Engineer: The target is a nuclease from Marinovum algicola, possibly just one domain of it, and the binder is an 86-residue minibinder.

Target sequence: MNARKTILMTALTLCAGLPVAAAETLRGEIWAYVHPDDGYAEALDSVRVADQRVRLANIDNVQMSDRDARRALRAIDNSIGGKPAVCRITHIDGKGRLNGTCKIGQWDVGDILVKAGYAFHR

Starting binder: VNEEELLKLFKENPKLARKLVKLFKKYFKEHPEYFGPGATAEEIKKIFPDFAKLMDEAYEKLGGKGDLDDFYVTFIFFLQLYVIQN

A model of the two together, with the target as the first chain:
Amino acid sequence: MNARKTILMTALTLCAGLPVAAAETLRGEIWAYVHPDDGYAEALDSVRVADQRVRLANIDNVQMSDRDARRALRAIDNSIGGKPAVCRITHIDGKGRLNGTCKIGQWDVGDILVKAGYAFHR
Amino acid sequence: VNEEELLKLFKENPKLARKLVKLFKKYFKEHPEYFGPGATAEEIKKIFPDFAKLMDEAYEKLGGKGDLDDFYVTFIFFLQLYVIQN
Repeated sequence: MNARKTILMTALTLCAGLPVAAAETLRGEIWAYVHPDDGYAEALDSVRVADQRVRLANIDNVQMSDRDARRALRAIDNSIGGKPAVCRITHIDGKGRLNGTCKIGQWDVGDILVKAGYAFHR
Repeated sequence: VNEEELLKLFKENPKLARKLVKLFKKYFKEHPEYFGPGATAEEIKKIFPDFAKLMDEAYEKLGGKGDLDDFYVTFIFFLQLYVIQN
């Protein structure tokens, strides 16, 4: 994944070297987050929106086997994948990951995962 | 299987849908531990044979393709969303 589409946007915001605005709203189709460097169970605290990982700030992970986590990620993709979502980014953590909350229409995605038994509320 | 296919199944089979939702609501309230990320067709059939029979009927109506446990996990997640919406 390359950052080509974002190269010029920061420069257009402020040319004088002032800090750019804090992370804000991210809009796009929502998908389960999967990455080769992350275990499946660890991936369940996150989604992918606008081709970026968003760690869901209102949840914590549930312990589960890799098999169960893969099935959970597939269930997420099959049930909510491709739907338009809006994420409000609240901060960037020490690992550089976007953290925030995401909604599909009026429903919070973290709440959906908690009700399904895939996560705990933080 | 995806949400569009499952919604179509429910539209085309309203009696099956009502029975599945009714049993799911009952059994999830009583024993939520069987419907989490580790759910399997084998375990659900052992504990809730009437619900499993309806789940298997749905699987067959949708073509009976793919891993049955993957189908159960996806459908149970769909049922959770469906119940929230209705």

What is the site like?

Analyst: It is mostly helical. One stretch of the target presents Arg71, Arg74, Ala75, Ile76, Asn78 and Ser79, and another Ile112, Leu113, Lys115 and Ala116. Lys83 lies on a strand, and Met64, Trp107 and Tyr118 in loops. All structures and effects here are computed, with each outcome resting on a model's assessment of the interface, not a measurement.

Engineer: With the starting binder as the current lead, what does Asp69Leu do in its fifth helix?

Analyst: It is predicted to bind much worse. Asp69 only grazes the target's Arg71, while leucine rests against it. The added contact probably cannot make up for losing a negative charge beside an arginine.

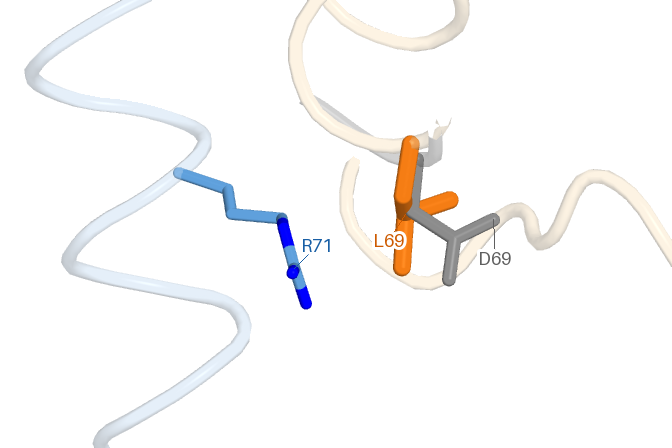
Asp69Leu beside the target's Arg71, with the old side chain gray, the new one orange and target residues blue. In every panel, a dashed line is a polar contact in that particular model; only those that persist from model to model count as bonds in the text.

Engineer: And Glu3Gly, in the first helix?

Analyst: The prediction is that it is very harmful. Glycine keeps the backbone hydrogen bond to the target's Asn78, but loses glutamate's contact with Ser79 and salt bridge to Lys83. The backbone bond alone seems insufficient.

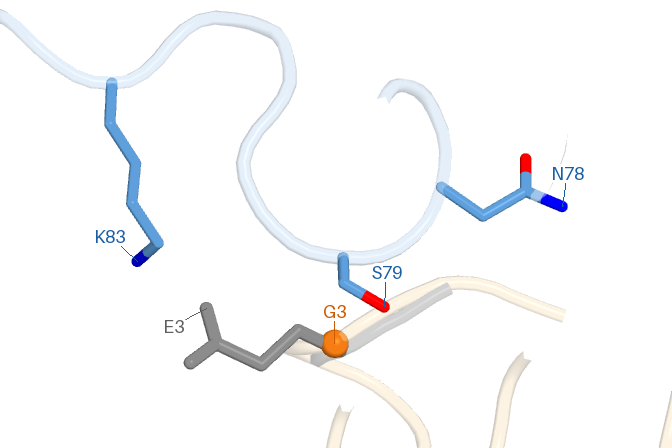
Glu3Gly with the target's Asn78, Ser79 and Lys83.

Engineer: What about Asp69Glu?

Analyst: This design is predicted to bind worse, though less so than with leucine. Glutamate also makes fuller contact with the target's Arg71. Keeping the charge may limit the damage, but the contacts don't explain why the shorter acid does better.

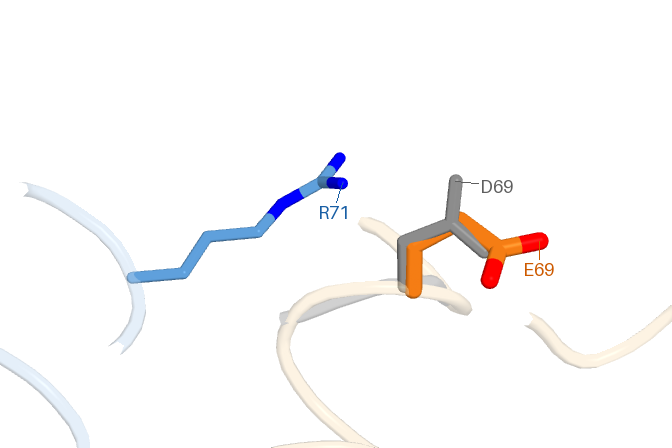
Asp69Glu next to the target's Arg71.

Engineer: How does Pro37Phe + Val73Glu + Thr74Tyr fare?

Analyst: It is predicted to bind far worse, and the model cannot place the binder reliably. In the current lead, loop residue Pro37 lies against the target's Met64 and Tyr118, Val73 against Arg71, and Thr74 against Ala75 and Asn78. Two new rings might crowd the interface, but no single mutation can be blamed.

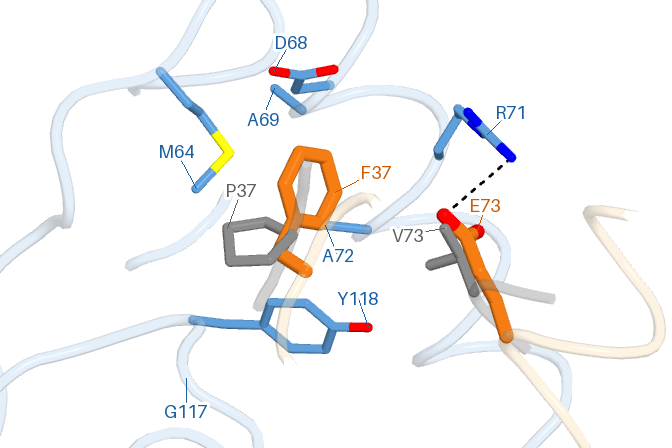
Pro37Phe and Val73Glu near the target's Met64, Arg71 and Tyr118.

Engineer: What happens with Glu3Arg + Phe77Tyr?

Analyst: The pair is predicted to be very harmful, leaving no trustworthy binding arrangement. Arginine would put a positive charge near the target's Lys83. The binder's Phe77 nestles among the target's Ala75, Ile76, Ile112, Leu113, Ala116 and Tyr118, a largely nonpolar pocket where a hydroxyl could be costly to bury. Either could be responsible.

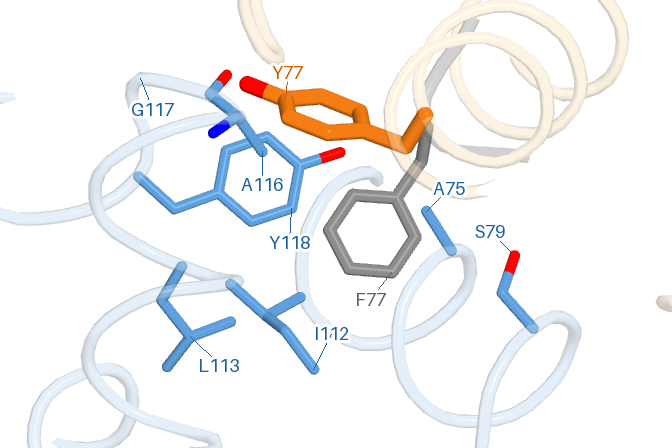
Phe77Tyr laid onto the earlier design's pose, among target residues including Ala75, Ile112, Leu113 and Tyr118.

Engineer: And Pro37Asp + Leu81Ser?

Analyst: Predicted binding is much worse, with the binder's placement uncertain. Pro37 meets the target's Met64 and Tyr118, and Leu81 its Ser79 and Ile112. Both become polar, which plausibly costs hydrophobic contact.

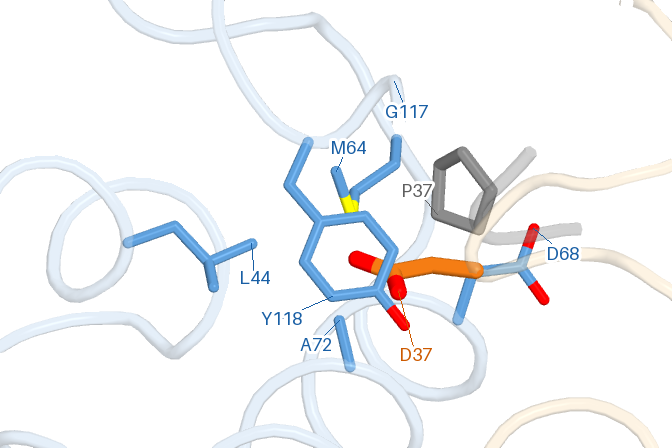
Pro37Asp laid onto the earlier design's pose, near the target's Met64, Asp68 and Tyr118.

Engineer: What does Tyr34Glu + Ile84Leu give?

Analyst: A design predicted to bind better, which becomes the current lead. Loop position 34 has no consistent target contact before or after. Ile84 touched the target's Trp107 and Lys115; leucine keeps Trp107, while the binder's Phe28 now reaches Lys115. The helices may settle differently, but neither mutation can be credited alone.

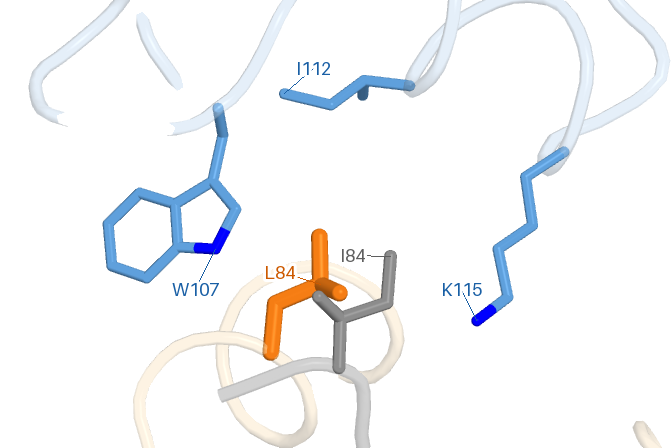
Ile84Leu with the target's Trp107, Ile112 and Lys115.

Engineer: From there, what about Glu3Gln + Asp70Trp + Val73Trp?

Analyst: Together they are predicted to be very harmful, and no dependable complex emerges. They remove the acids that pair with the target's Lys83, Arg71 and Arg74, and put two bulky rings where smaller side chains met Arg71. Lost charge and crowding are both plausible causes.

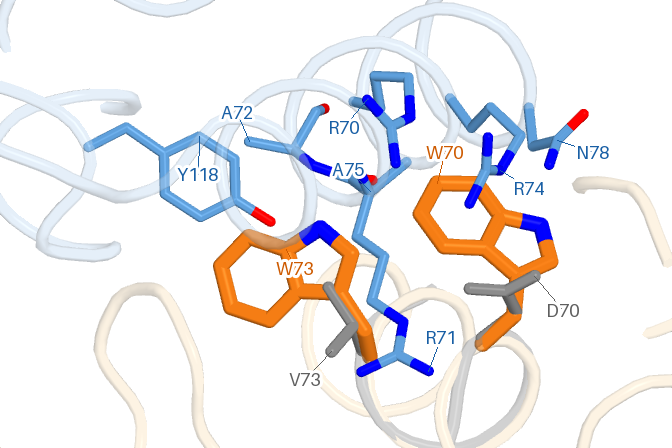
Asp70Trp and Val73Trp laid onto the earlier design's pose, near the target's Arg71, Arg74 and Ala75.

Engineer: And Gln85Glu, at the end of the fifth helix?

Analyst: It is predicted to be harmless, with no clear gain, so the current lead stays. Glutamine leans on the target's Trp107 and glutamate only brushes it, suggesting that close contact here adds little.

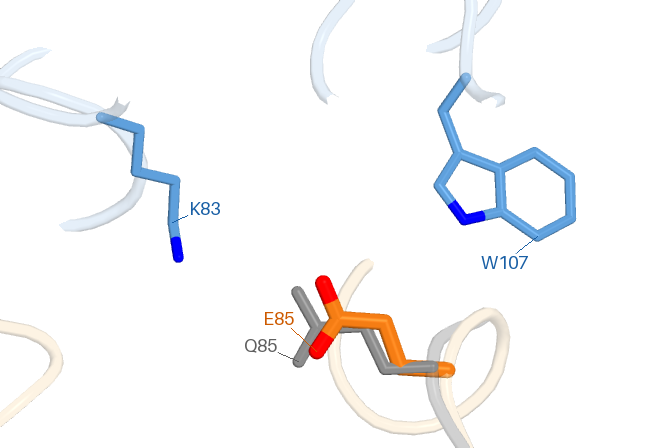
Gln85Glu with the target's Trp107 and Lys83.

Engineer: How about Phe28Lys + Val73Ser + Leu81Val?

Analyst: This combination is predicted to be helpful and becomes the current lead. In the second helix, Lys28 replaces phenylalanine's contact with the target's Lys115 with a hydrogen bond to its backbone. Ser73 still meets Arg71, while Val81 gives up leucine's contacts with Ser79 and Ile112 and only skims Ile80 and Ile112.

Elsewhere, the binder's Thr74 gains hydrogen bonds to the target's Asn78 and Ser79, and its Phe77 reaches the target's Ile80. The binder's Val1 and Gln80 lose hydrogen bonds, and its Asp70 some contact with Arg71. Smaller side chains may let the fifth helix seat better, though the three effects are inseparable.

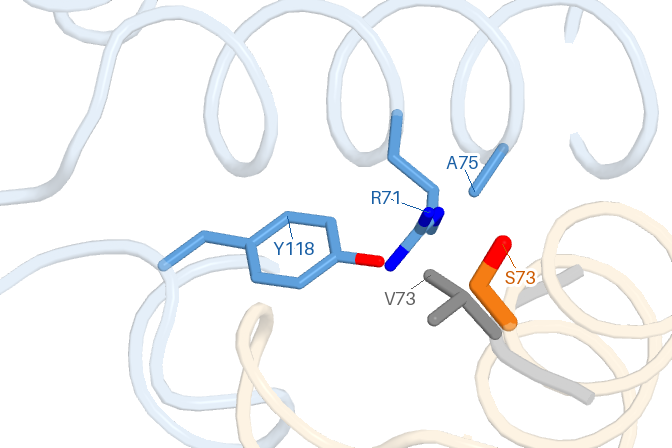
Val73Ser with the target's Arg71, Ala75 and Tyr118.

Engineer: What does Gln80Thr do on top of that?

Analyst: It is predicted to bind better, so it joins the current lead. Glutamine touched the target's Lys115, and threonine touches both Lys115 and Ala116. A short, branched side chain with a methyl group seems to suit the surface beside that alanine.

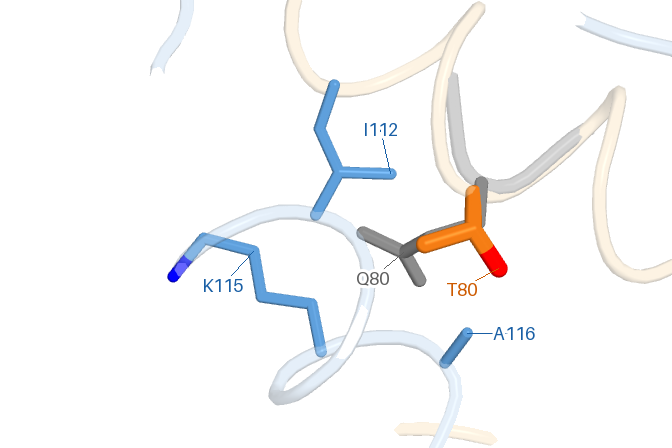
Gln80Thr with the target's Ile112, Lys115 and Ala116.

Engineer: And Phe35Ile + Gln85Leu?

Analyst: That design is predicted to bind far worse. Isoleucine loses the loop's faint contact with the target's Ala116, while Leu85 meets Trp107 as glutamine did. Such small changes don't explain the drop; Phe35 might support the binder's own loop.

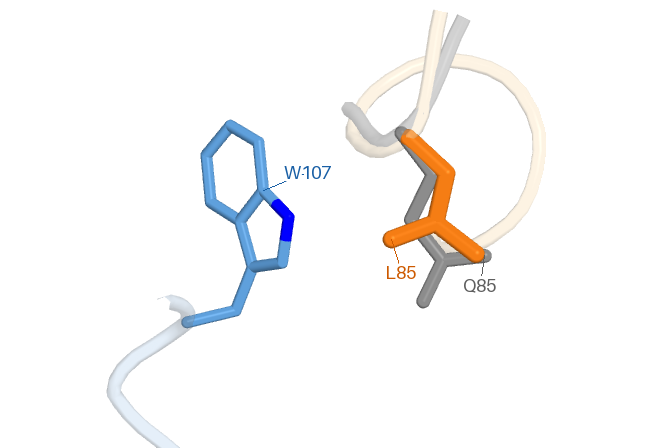
Gln85Leu beside the target's Trp107.

Engineer: What about Glu3His + Phe35Leu?

Analyst: The pair is predicted to be harmful. Leu35 grazes the target's Ala116 as phenylalanine did. His3 keeps the backbone bond to Asn78 and adds hydrogen bonds to Lys83 and the Ser79 backbone, but loses the salt bridge. Those bonds may be a poor substitute, although Leu35 could also contribute.

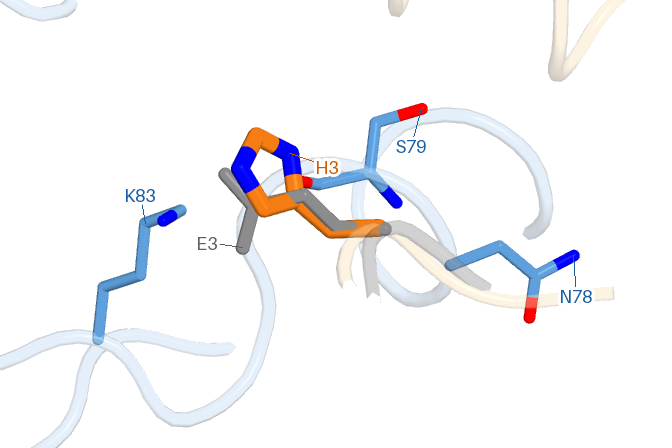
Glu3His with the target's Asn78, Ser79 and Lys83.

Engineer: And Glu3Ile alone?

Analyst: It too is predicted to bind worse. Isoleucine keeps the backbone bond to the target's Asn78 and lies against Ser79 and Lys83, while the binder's Val81 moves closer to the target's Ile80. With contact preserved but the salt bridge gone, charge looks like the missing ingredient.

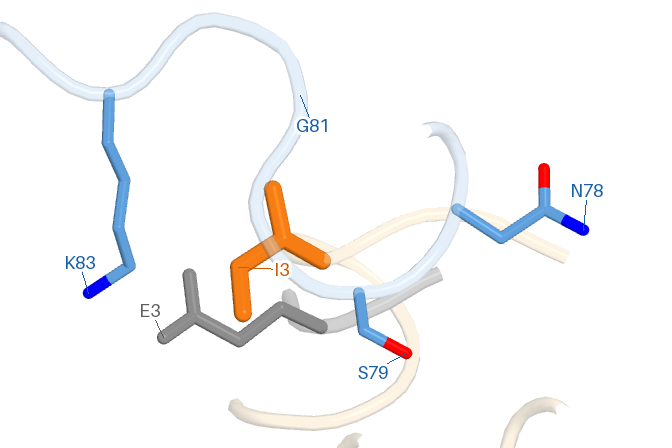
Glu3Ile with the target's Asn78, Ser79, Gly81 and Lys83.

Engineer: How does Pro37Tyr + Thr74Asn compare?

Analyst: It is predicted to be very harmful. Tyrosine keeps proline's partners, adds the target's Val62 and Gln63, and hydrogen-bonds to the Gln63 backbone. Asn74 still bonds to Asn78 but trades the Ser79 bond for one to the Ala75 backbone. The binder's Phe77 loses the target's Ile80, so the new contacts may come at the expense of the pocket.

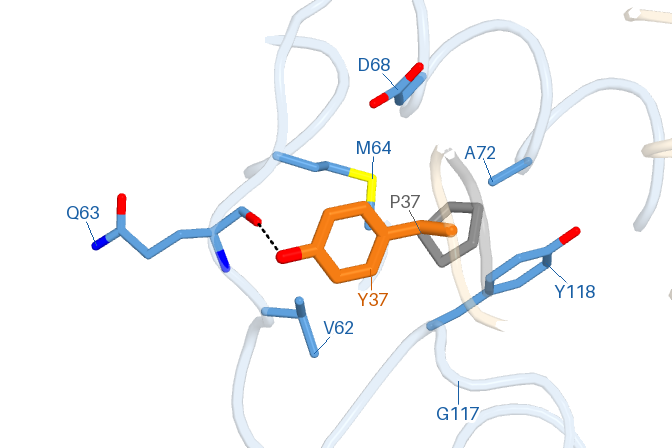
Pro37Tyr with target residues including Val62, Gln63, Met64 and Tyr118.

Engineer: What about Pro37Trp + Phe77Leu?

Analyst: Much worse binding is predicted. Tryptophan spreads beyond the target's Met64 and Tyr118 to Val62, Gln63, Asp68 and Gly117. Leu77 gains Ala75 but loses Ile80, Ile112, Leu113 and Ala116, although the binder's Val81 now meets Ile112. An underfilled pocket is a likely cause, but replacing proline may also hurt.

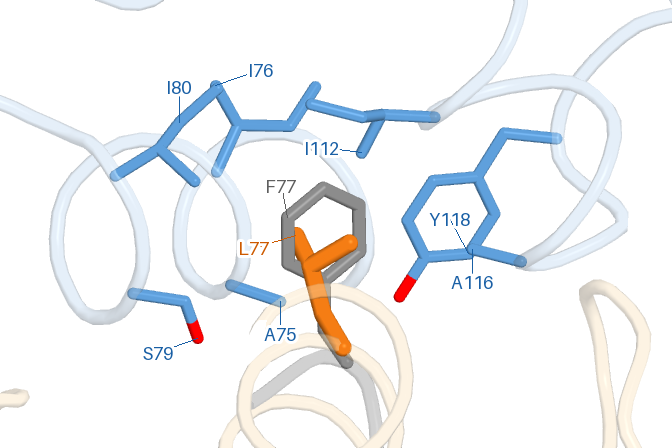
Phe77Leu among target residues including Ile76, Ile80, Ile112, Ala116 and Tyr118.

Engineer: And Glu3Ser + Asp70Gln + Thr74Leu?

Analyst: This design is predicted to bind worse. Ser3 and Gln70 hydrogen-bond to the target's backbone at Ser79 and Arg71, but their salt bridges to Lys83, Arg71 and Arg74 are gone. Leu74 exchanges threonine's hydrogen bonds for contact with Ala75. The binder's Ser73 loses Arg71, and its Phe77 loses Ile80. A new salt bridge from the binder's Asp69 to Arg71 apparently cannot compensate.

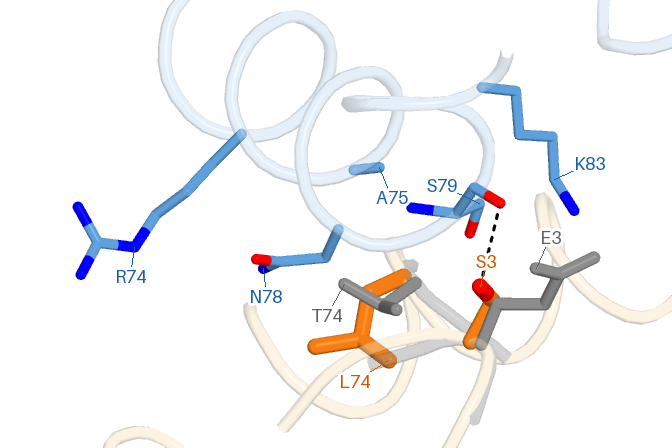
Glu3Ser and Thr74Leu with target residues including Ala75, Asn78, Ser79 and Lys83.

Engineer: What does Lys28Leu + Phe78Met do?

Analyst: It is predicted to be very harmful. Leucine cannot make lysine's hydrogen bond to the target's Lys115 backbone and hardly reaches that residue. Met78 touches Ser79 more fully than phenylalanine did, but the binder's Glu3 loses Ser79, its Asp69 loses Arg71, and its Thr74, now against Ala75, loses the bond to Asn78. Either mutation might have shifted the interface.

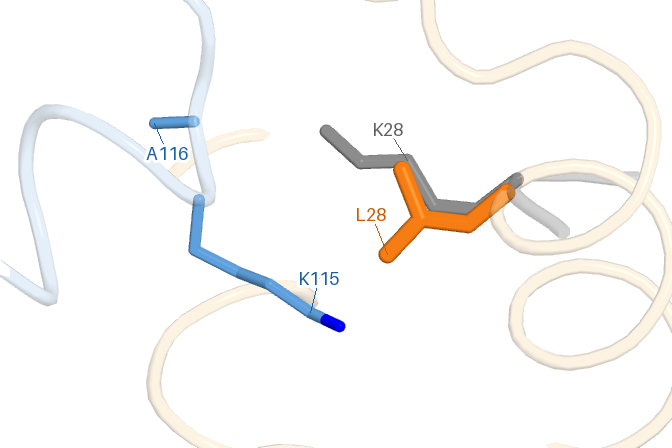
Lys28Leu near the target's Lys115 and Ala116.

Engineer: Which design is best overall?

Analyst: The current lead, carrying Phe28Lys + Tyr34Glu + Val73Ser + Gln80Thr + Leu81Val + Ile84Leu. It is predicted to bind far better than the starting binder, and its interface is modelled with confidence.

Final binder: VNEEELLKLFKENPKLARKLVKLFKKYKKEHPEEFGPGATAEEIKKIFPDFAKLMDEAYEKLGGKGDLDDFYSTFIFFLTVYVLQN

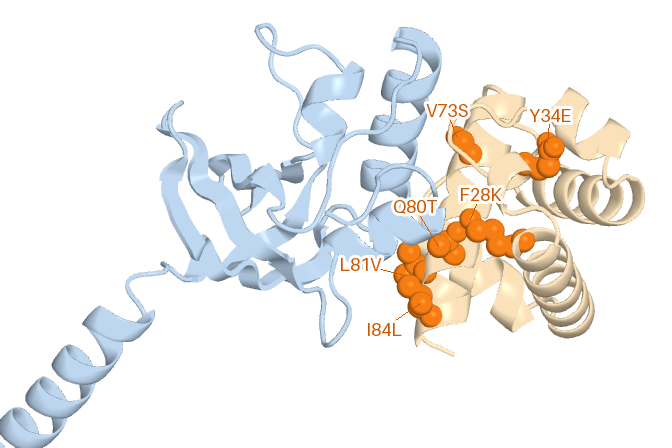
The whole final complex, with the target pale blue, the binder pale orange and side chains that differ from the start as orange spheres.

Engineer: So what does this target want from a binder?

Analyst: The predictions favor a helix that sets Phe77 into the target's nonpolar pocket around Ile76, Ile112 and Leu113, with acids facing the basic residues nearby: Glu3 for the target's Lys83, and Asp69 and Asp70 by its Arg71 and Arg74. Single mutations support glutamate at binder position 3, aspartate at 69 and compact threonine at 80, and show that 85 accepts glutamine or glutamate.

The case for Phe77 and Asp70 rests on combined mutations. So does that for the binder's small Ser73 and Val81, hydrogen-bonding Lys28 and Thr74, Leu84 against the target's Trp107, and Pro37 against its Met64 and Tyr118.

The predictions argue against removing those acids, disturbing Phe35 or Phe77, or putting bulky rings at binder positions 37, 70, 73 and 74. Extra contacts alone are a poor guide, since several designs gain them and are still predicted to bind worse.